The target is a pyrin domain-containing protein from Cichlidae, possibly a single domain of it: MEASVQEQLLNMLDDLGEEELERFRFYLQNGPGGHFTTIKKSRLEKASRMRTVDLMVETYTTDHVMEVVRWILKKIKKGQSEEKKQH

The starting binder is an antibody Fv: VH: QVQLVQSGAEVKKPGASVKVSCKASGYIFFLRRVNWVRQATGQGLEWMGGMRIYLGDTGYAQKFQGRVTMTTNTAISTAYMELSSLRSEDTAVYYCVRRRRRYDGSRSFILLDPWGQGTLVTVSS VL: QSVLTQPPSASGTPGQRVTISCSGSSSNIGRFAVSWYQQLPGTAPKLLIYSNNKRSSGVPDRFSGSKSGTSASLAIGGLQSEDEADYYCAASDASLYGYQVFGGGTRLTVL

Here is the predicted structure of the unmutated complex.
Amino acid sequence: MEASVQEQLLNMLDDLGEEELERFRFYLQNGPGGHFTTIKKSRLEKASRMRTVDLMVETYTTDHVMEVVRWILKKIKKGQSEEKKQH
Amino acid sequence: QVQLVQSGAEVKKPGASVKVSCKASGYIFFLRRVNWVRQATGQGLEWMGGMRIYLGDTGYAQKFQGRVTMTTNTAISTAYMELSSLRSEDTAVYYCVRRRRRYDGSRSFILLDPWGQGTLVTVSS
Amino acid sequence: QSVLTQPPSASGTPGQRVTISCSGSSSNIGRFAVSWYQQLPGTAPKLLIYSNNKRSSGVPDRFSGSKSGTSASLAIGGLQSEDEADYYCAASDASLYGYQVFGGGTRLTVL
């Protein structure tokens, strides 16, 4: 019953709201912490959630993709905390 | 094999707290949501709340707001539900369950599977 | 009180077809897909039907689901003694993100 890393990532991206997905793609393009390889904007614009996962696995490999994901989600979480303080 | 294994049964006095654990295996725990559902003897299923593990946000049913706290330890793939100020009416079996959203064409739907085996919490004087 | 309304009980004899209704509102069943859960005596609930009418893995085709408007139905054909269980419908509700609402449950007795 184990799903692939790709399928499990796709399920998580499907669970994100549209703004969260936009931020996720933003960090893929601009570096989640500055030390990870970025994915060019031209490859990500108009990409489906499934295509985005394919690009991530291609870029980071299955061995390292989860580290990248954890960094990006941490950045999104921090940004959400700052925005909620304004409301 | 995907499964959720919960901590054992508990007996508590009114006013105490209980913390139930739920250990996940067979999937990437961090990428998912966990929900908690309880069932009093002879009664139906009652949704208590849930946590989006990867972003850490929680949502609790109004009935439990202020008494329930849901947390995780992602290093050991374990979710926790703590219920405080226990009363006799909190006597129930407490379930953890994995929540997923999937798509069928353009429409999404929710799956609650698998369920943990349940943890009986008995509150008696 | 459950948000979704189910009959508290249903019964049938082996070989019969039984239906279990689930009544909701425009904020839940009217907008979101319905799922059904089977709970055998002394066990945890198990996913039976998802996306209104799709069977979970390993579920026999004598189980079927449907949805119309704000109501849903679970049908069990060729009733067997092992089908004796509690059945719950569930759906999301528009009032809260990710919030699941359950029916009150229907206890099916196989006579």

The site is mostly helical. A hydrophobic patch formed by Leu9, Met12, Met66 and Leu73 adjoins the acidic Asp14, Asp15 and Glu20, and the starting binder meets both through its heavy chain. Binder residues carry H: (heavy) or L: (light), target residues have no prefix, and numbering is sequential along each chain. All structures and effects come from computational prediction, and none is measured. Each trial is compared with the reference, the best design so far.

## Trial 1

H:p.Gly26Leu, H:p.Leu31Phe and H:p.Tyr54Asn come together. H:Gly26 grazes Glu2, H:Leu31 contacts Gln8, Leu9, Met12 and Met66, and H:Tyr54 covers Met12, Leu16 and Leu73 while hydrogen-bonding to Asp15. Introduce all three and predicted binding declines sharply. No reliable pose emerges, and no single mutation can be blamed.

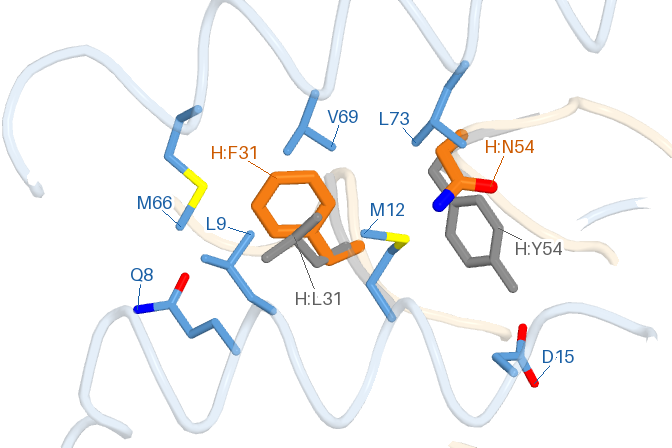
H:p.Leu31Phe and H:p.Tyr54Asn near Met12, Asp15 and Leu73, with old side chains gray, new ones orange and target residues blue. These views use one predicted model apiece and draw its polar contacts as dashes; the text goes by what most predictions agree on, which may be fewer bonds.

## Trial 2

H:p.Phe30Gln, H:p.Leu31Asn and H:p.Leu55Ile alter three nonpolar contacts: H:Phe30 with Arg70 and Leu73, H:Leu31 with the patch, and H:Leu55 with Leu73, Ile76 and Lys77. As a result, predicted affinity decreases greatly. The pose is uncertain, but polar amides probably suit this surface poorly.

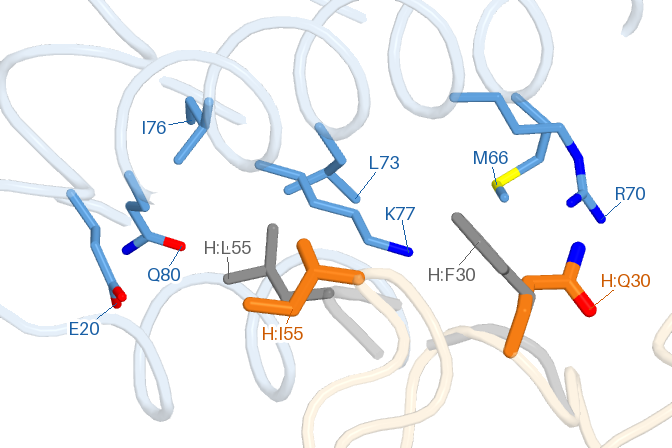
H:p.Leu55Ile and H:p.Phe30Gln, overlaid on the reference pose, near Arg70, Leu73 and Lys77.

## Trial 3

H:p.Arg101His replaces a CDR-H3 residue that only brushes Asn11, Asp14, Asp15 and Leu16. The binder bearing it is predicted to engage the target about as tightly as the reference, which stays. Histidine rests against Asp15, and the arginine's charge appears dispensable.

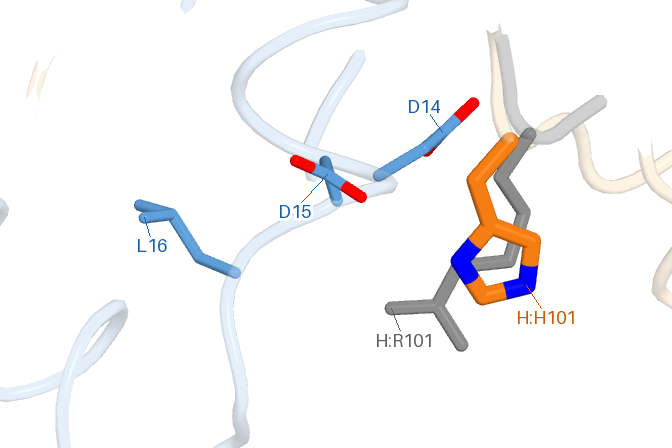
H:p.Arg101His near Asp14, Asp15 and Leu16.

## Trial 4

H:p.Arg52Tyr changes the CDR-H2 arginine that forms a salt bridge with Glu20. Once it is made, the modelled interaction is severely undermined, and the binder cannot be placed reliably. A neutral ring probably cannot replace the charge pairing.

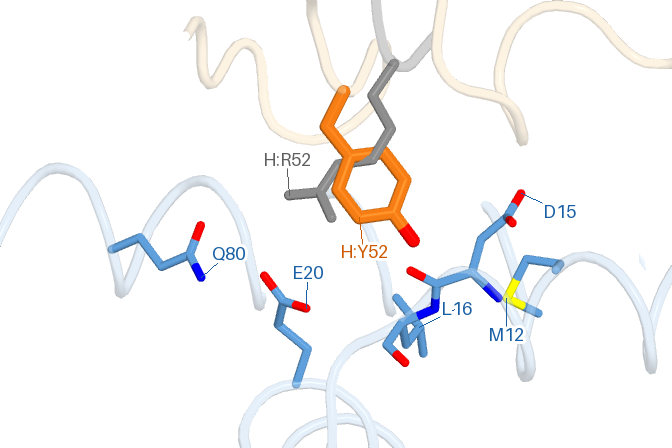
H:p.Arg52Tyr near Asp15, Leu16 and Glu20.

## Trial 5

H:p.Arg99Pro affects a CDR-H3 residue with no stable target contact. Were the binder to take it on, the expected result would be improved binding, so this variant becomes the reference.

Proline makes no stable contact either. Elsewhere, H:Arg52 gains a hydrogen bond to the Asp15 backbone, H:Arg101 meets Asp14, H:Arg32 trades Gln8 for a salt bridge with Glu2, and H:Tyr54 leaves Leu16. The benefit is presumably indirect, perhaps because proline restricts the loop's backbone.

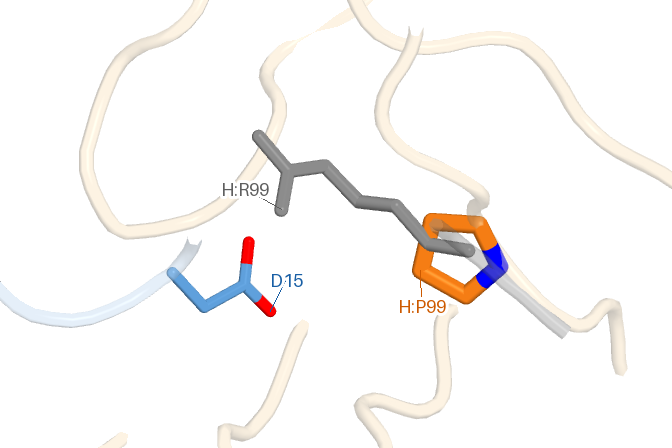
H:p.Arg99Pro shown with Asp15.

## Trial 6

H:p.Leu55Phe enlarges a CDR-H2 residue now resting on Ile76 and Lys77. Introduce it and predicted binding declines. The ring adds Glu20 and Leu73, and its backbone hydrogen-bonds to Lys77. However, H:Phe30 loses Leu73, H:Leu31 loses Leu9 and H:Arg52 loses its Asp15 bond, suggesting that the bulk unsettles its neighbors.

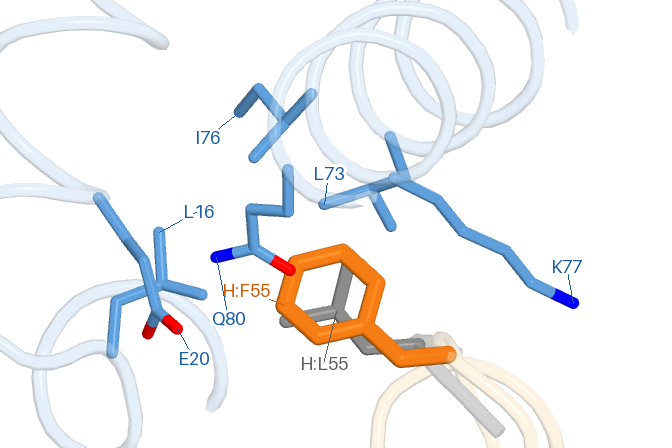
H:p.Leu55Phe near Glu20, Leu73, Ile76 and Lys77.

## Trial 7

H:p.Phe30Tyr, H:p.Leu31Phe and H:p.Leu55Phe enlarge the residues lying on Arg70 and Leu73, the Met12 region, and Ile76 and Lys77, respectively. As a result, computed affinity decreases. The pose shifts: H:Phe31 leaves Gln8 and Leu9 for Val69, Arg70 and Leu73, H:Tyr30 keeps only Arg70, and H:Ile28 loses its backbone hydrogen bond to Gln8. Together, the larger side chains may overfill the interface.

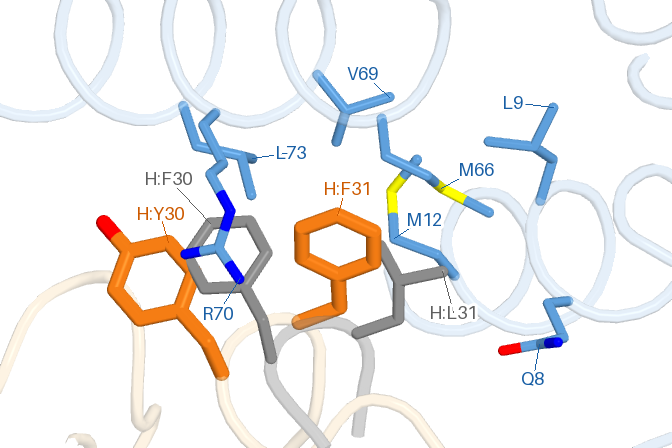
H:p.Leu31Phe and H:p.Phe30Tyr near Met12, Met66, Arg70 and Leu73.

## Trial 8

H:p.Tyr54Asn, now alone, removes the CDR-H2 ring that covers Met12 and Leu73. The binder bearing it is predicted to engage the target less tightly than the reference. Asparagine retains only Leu73 and is probably too small and polar for the patch.

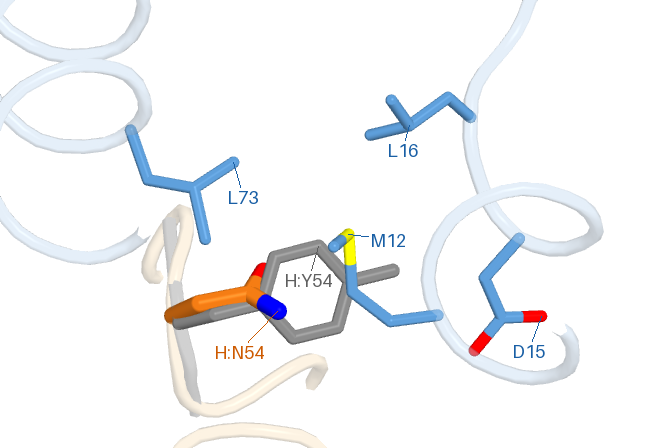
H:p.Tyr54Asn near Met12, Asp15, Leu16 and Leu73.

## Trial 9

H:p.Phe30Met replaces the CDR-H1 ring against Arg70 and Leu73. Once it is made, the modelled interaction is roughly preserved, and the reference stays. Methionine contacts Met66 and Arg70, so a flexible nonpolar chain seems an adequate substitute.

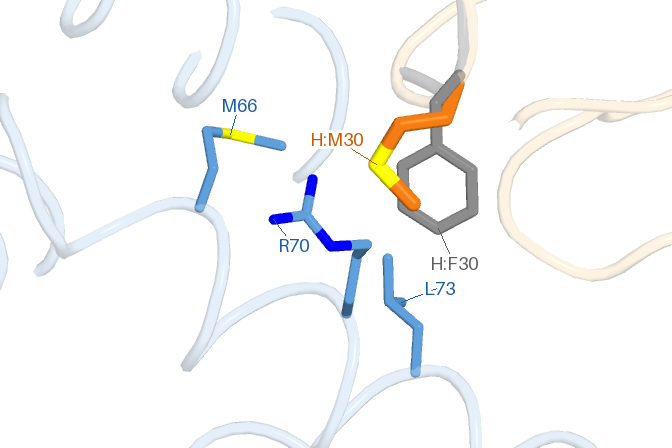
H:p.Phe30Met near Met66, Arg70 and Leu73.

## Trial 10

H:p.Tyr27Phe and H:p.Arg52Asp accompany H:p.Phe30Met. H:Tyr27 skims Met1, Glu2 and Gln8, H:Phe30 meets Arg70 and Leu73, and H:Arg52 links Asp15 and Glu20. Were the binder to take on all three, a large loss of binding would be expected. No dependable pose results. Aspartate facing Glu20 is the likeliest cause, since the methionine is tolerated alone.

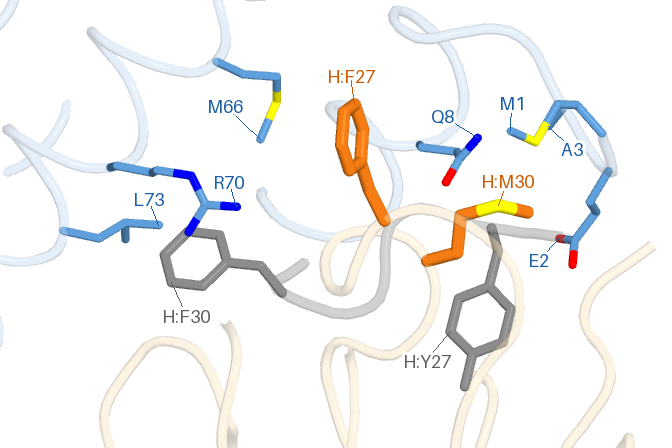
H:p.Phe30Met and H:p.Tyr27Phe, overlaid on the reference pose, near Glu2, Gln8 and Arg70.

## Trial 11

H:p.Tyr54Phe, H:p.Arg101His and L:p.Lys54Gln are combined. H:Tyr54 covers Met12 and Leu73, H:Arg101 now touches Asp14 and pairs with Asp15, and L:Lys54 in CDR-L2 has no lasting contact. Introduce them and predicted binding improves, so all three join the reference.

H:Phe54 adds Asp15 and Leu16 to the tyrosine's contacts, H:His101 lies against Asp15, and L:Gln54 remains uninvolved. Dropping the hydroxyl may let the ring settle more fully onto the patch, though the trial does not isolate that mutation.

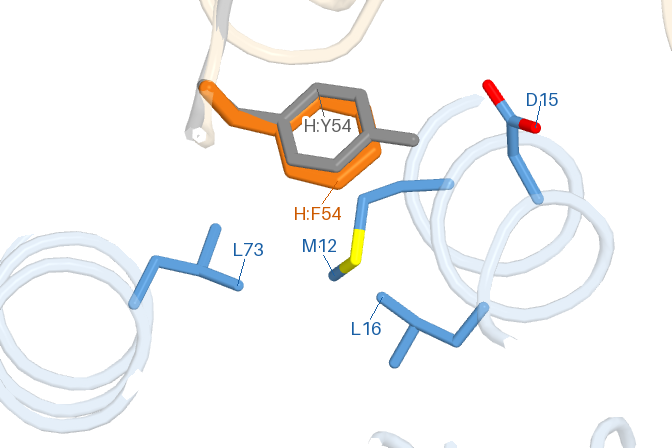
H:p.Tyr54Phe near Met12, Asp15, Leu16 and Leu73.

## Trial 12

H:p.Arg33Tyr replaces the CDR-H1 arginine salt-bridged to Asp15. As a result, predicted affinity decreases steeply. Tyrosine still touches Asp15, and H:Phe30 gains Met66 and Val69, but extra packing apparently cannot make up for the lost charge.

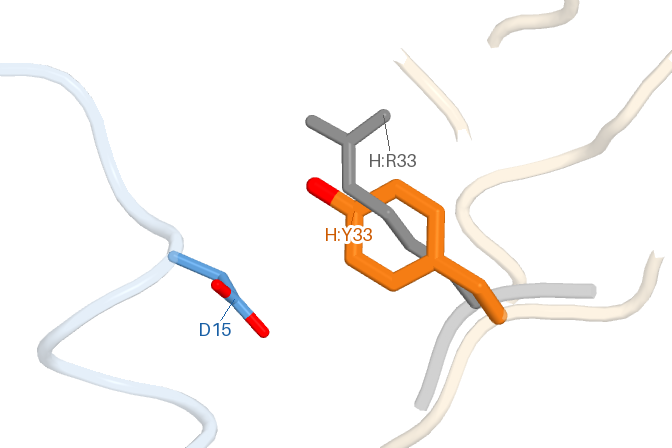
H:p.Arg33Tyr beside Asp15.

## Trial 13

H:p.Arg52Lys conserves the charge of the residue linking Glu20 and the Asp15 backbone. The binder bearing it is predicted to engage the target far less tightly than the reference. Lysine keeps the Glu20 salt bridge but loses the backbone bond, while H:Arg33 loses its Asp15 salt bridge and H:Phe54 leaves Met12. Arginine's broad guanidinium group, able to serve two partners, probably matters beyond its charge.

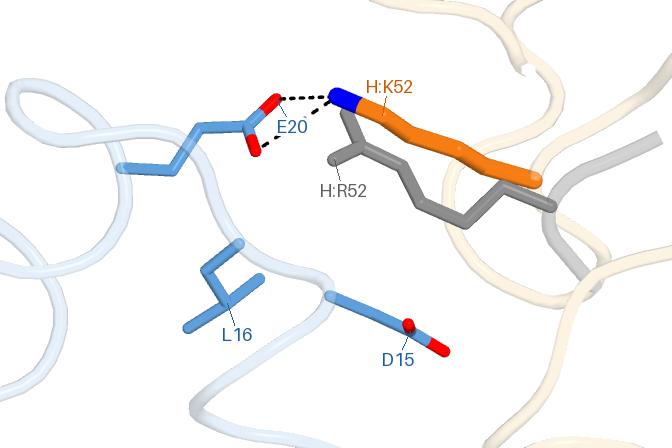
H:p.Arg52Lys near Asp15, Leu16 and Glu20.

## Trial 14

H:p.Arg32Gly, H:p.Arg33Tyr and H:p.Phe54Ala change residues that contact Asn11, Asp15 and the patch, respectively. Once they are made, the modelled interaction is badly undermined. In a shifted pose, glycine loses Asn11, tyrosine hydrogen-bonds to Asp15, and alanine reaches only Leu73. Lost charge and lost nonpolar coverage probably both contribute.

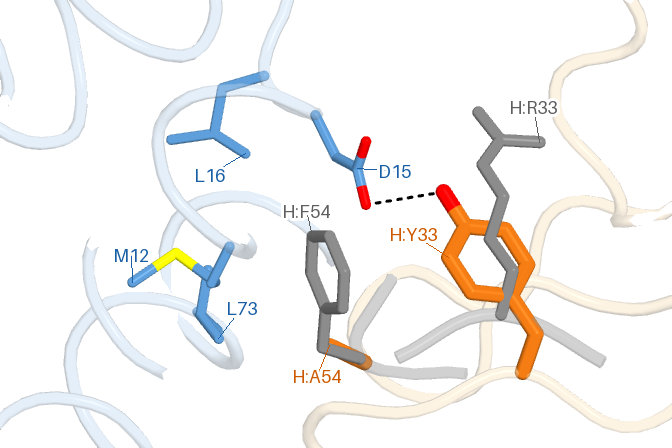
H:p.Phe54Ala and H:p.Arg33Tyr near Met12, Asp15 and Leu73.

## Trial 15

H:p.Gly26Ser, H:p.Arg33Gln and H:p.Arg52Pro replace the glycine near Glu2 and the arginines paired with Asp15 and Glu20. Were the binder to adopt them, a major loss of binding would be expected. Its placement is unresolved, plausibly because neither salt bridge can form.

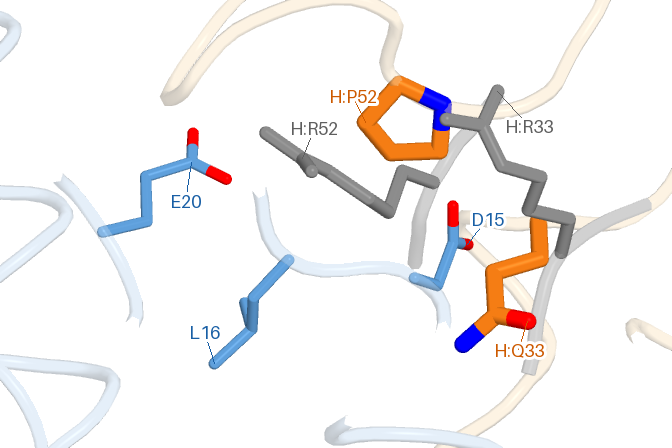
H:p.Arg52Pro and H:p.Arg33Gln, overlaid on the reference pose, near Asp15 and Glu20.

## Trial 16

H:p.Ile28Val, H:p.Leu31Gln and H:p.Phe54Arg alter the isoleucine on Gln8 and Met66 and both residues covering Met12. Introduce them and predicted binding falls sharply. No trustworthy pose is available, but burying polar and charged groups on the patch is probably costly.

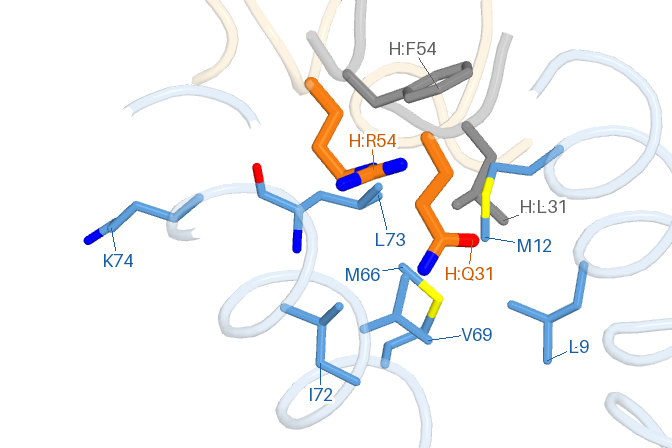
H:p.Phe54Arg and H:p.Leu31Gln, overlaid on the reference pose, near Met12, Met66 and Leu73.

## Trial 17

H:p.Tyr103Asp replaces a CDR-H3 residue that contacts Asp14, Glu18 and Arg49, hydrogen-bonding to the first two. With this mutation, computed affinity roughly holds, and the reference stays. Aspartate makes no persistent contact, suggesting that the tyrosine's interactions add little.

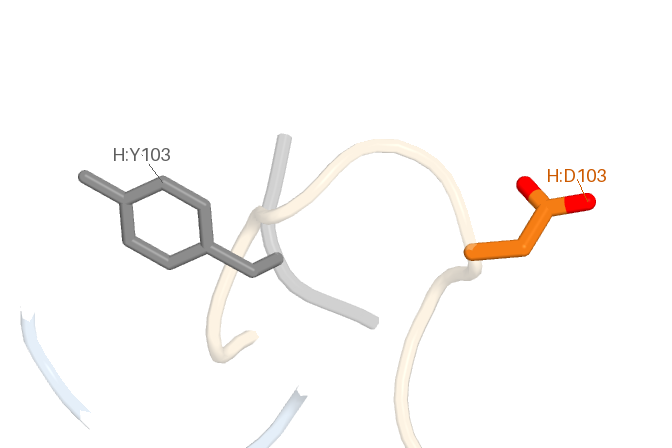
H:p.Tyr103Asp, with the reference binder overlaid on the new pose and no target residue near enough to draw.

## Trial 18

H:p.Gly26Asn, H:p.Arg33Ser and H:p.Tyr103Phe change the glycine near Glu2, the arginine paired with Asp15, and the tyrosine on Asp14, Glu18 and Arg49. The binder bearing them is predicted to engage the target less tightly than the reference. Asparagine gains a backbone hydrogen bond with Glu2, serine scarcely reaches Asp15, and phenylalanine loses Glu18. The missing salt bridge is the likeliest cause, perhaps compounded by H:Asp57 approaching the like-charged Glu20.

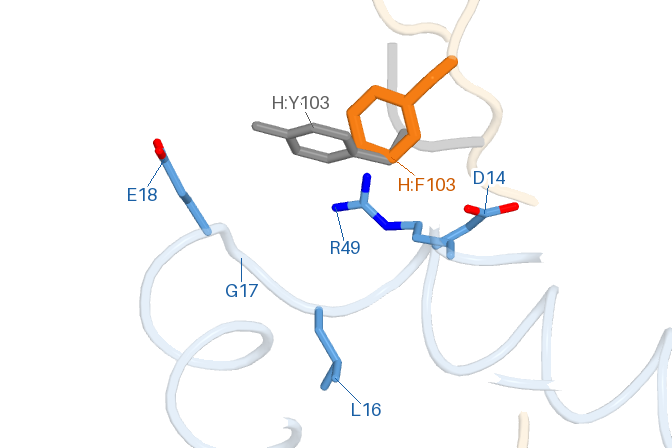
H:p.Tyr103Phe near Asp14, Glu18 and Arg49.

## Resulting design

The best design carries H:p.Tyr54Phe, H:p.Arg99Pro, H:p.Arg101His and L:p.Lys54Gln. It has a confidently modelled interface and is predicted to bind far better than the starting binder.

Its sequence is: VH: QVQLVQSGAEVKKPGASVKVSCKASGYIFFLRRVNWVRQATGQGLEWMGGMRIFLGDTGYAQKFQGRVTMTTNTAISTAYMELSSLRSEDTAVYYCVRPRHRYDGSRSFILLDPWGQGTLVTVSS VL: QSVLTQPPSASGTPGQRVTISCSGSSSNIGRFAVSWYQQLPGTAPKLLIYSNNQRSSGVPDRFSGSKSGTSASLAIGGLQSEDEADYYCAASDASLYGYQVFGGGTRLTVL

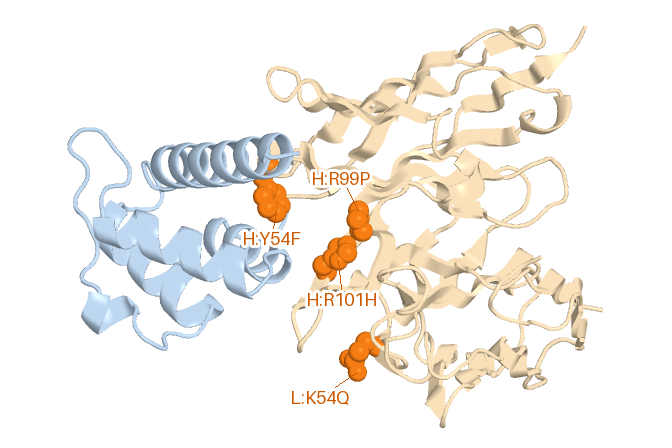
The final complex, with the target pale blue, the binder pale orange and side chains that differ from the start as orange spheres.

## What the target wants

At the acidic residues, the predictions favor two arginines: H:Arg33 against Asp15, and H:Arg52 spanning Glu20 and the Asp15 backbone. Every variant replacing either fares worse, even with lysine at H:52.

On the hydrophobic surface, they favor nonpolar side chains of fitting size: leucine at H:31 and H:55, an aromatic ring at H:54, and phenylalanine or methionine at H:30. The evidence for H:31 comes only from combined mutations. In CDR-H3, proline is favored at H:99 without stable target contact, while H:101 accepts histidine and H:103 tolerates losing its contacts.

The predictions argue against removing the two arginines, placing small or polar residues on the patch, and adding bulk that gains local contacts at its neighbors' expense.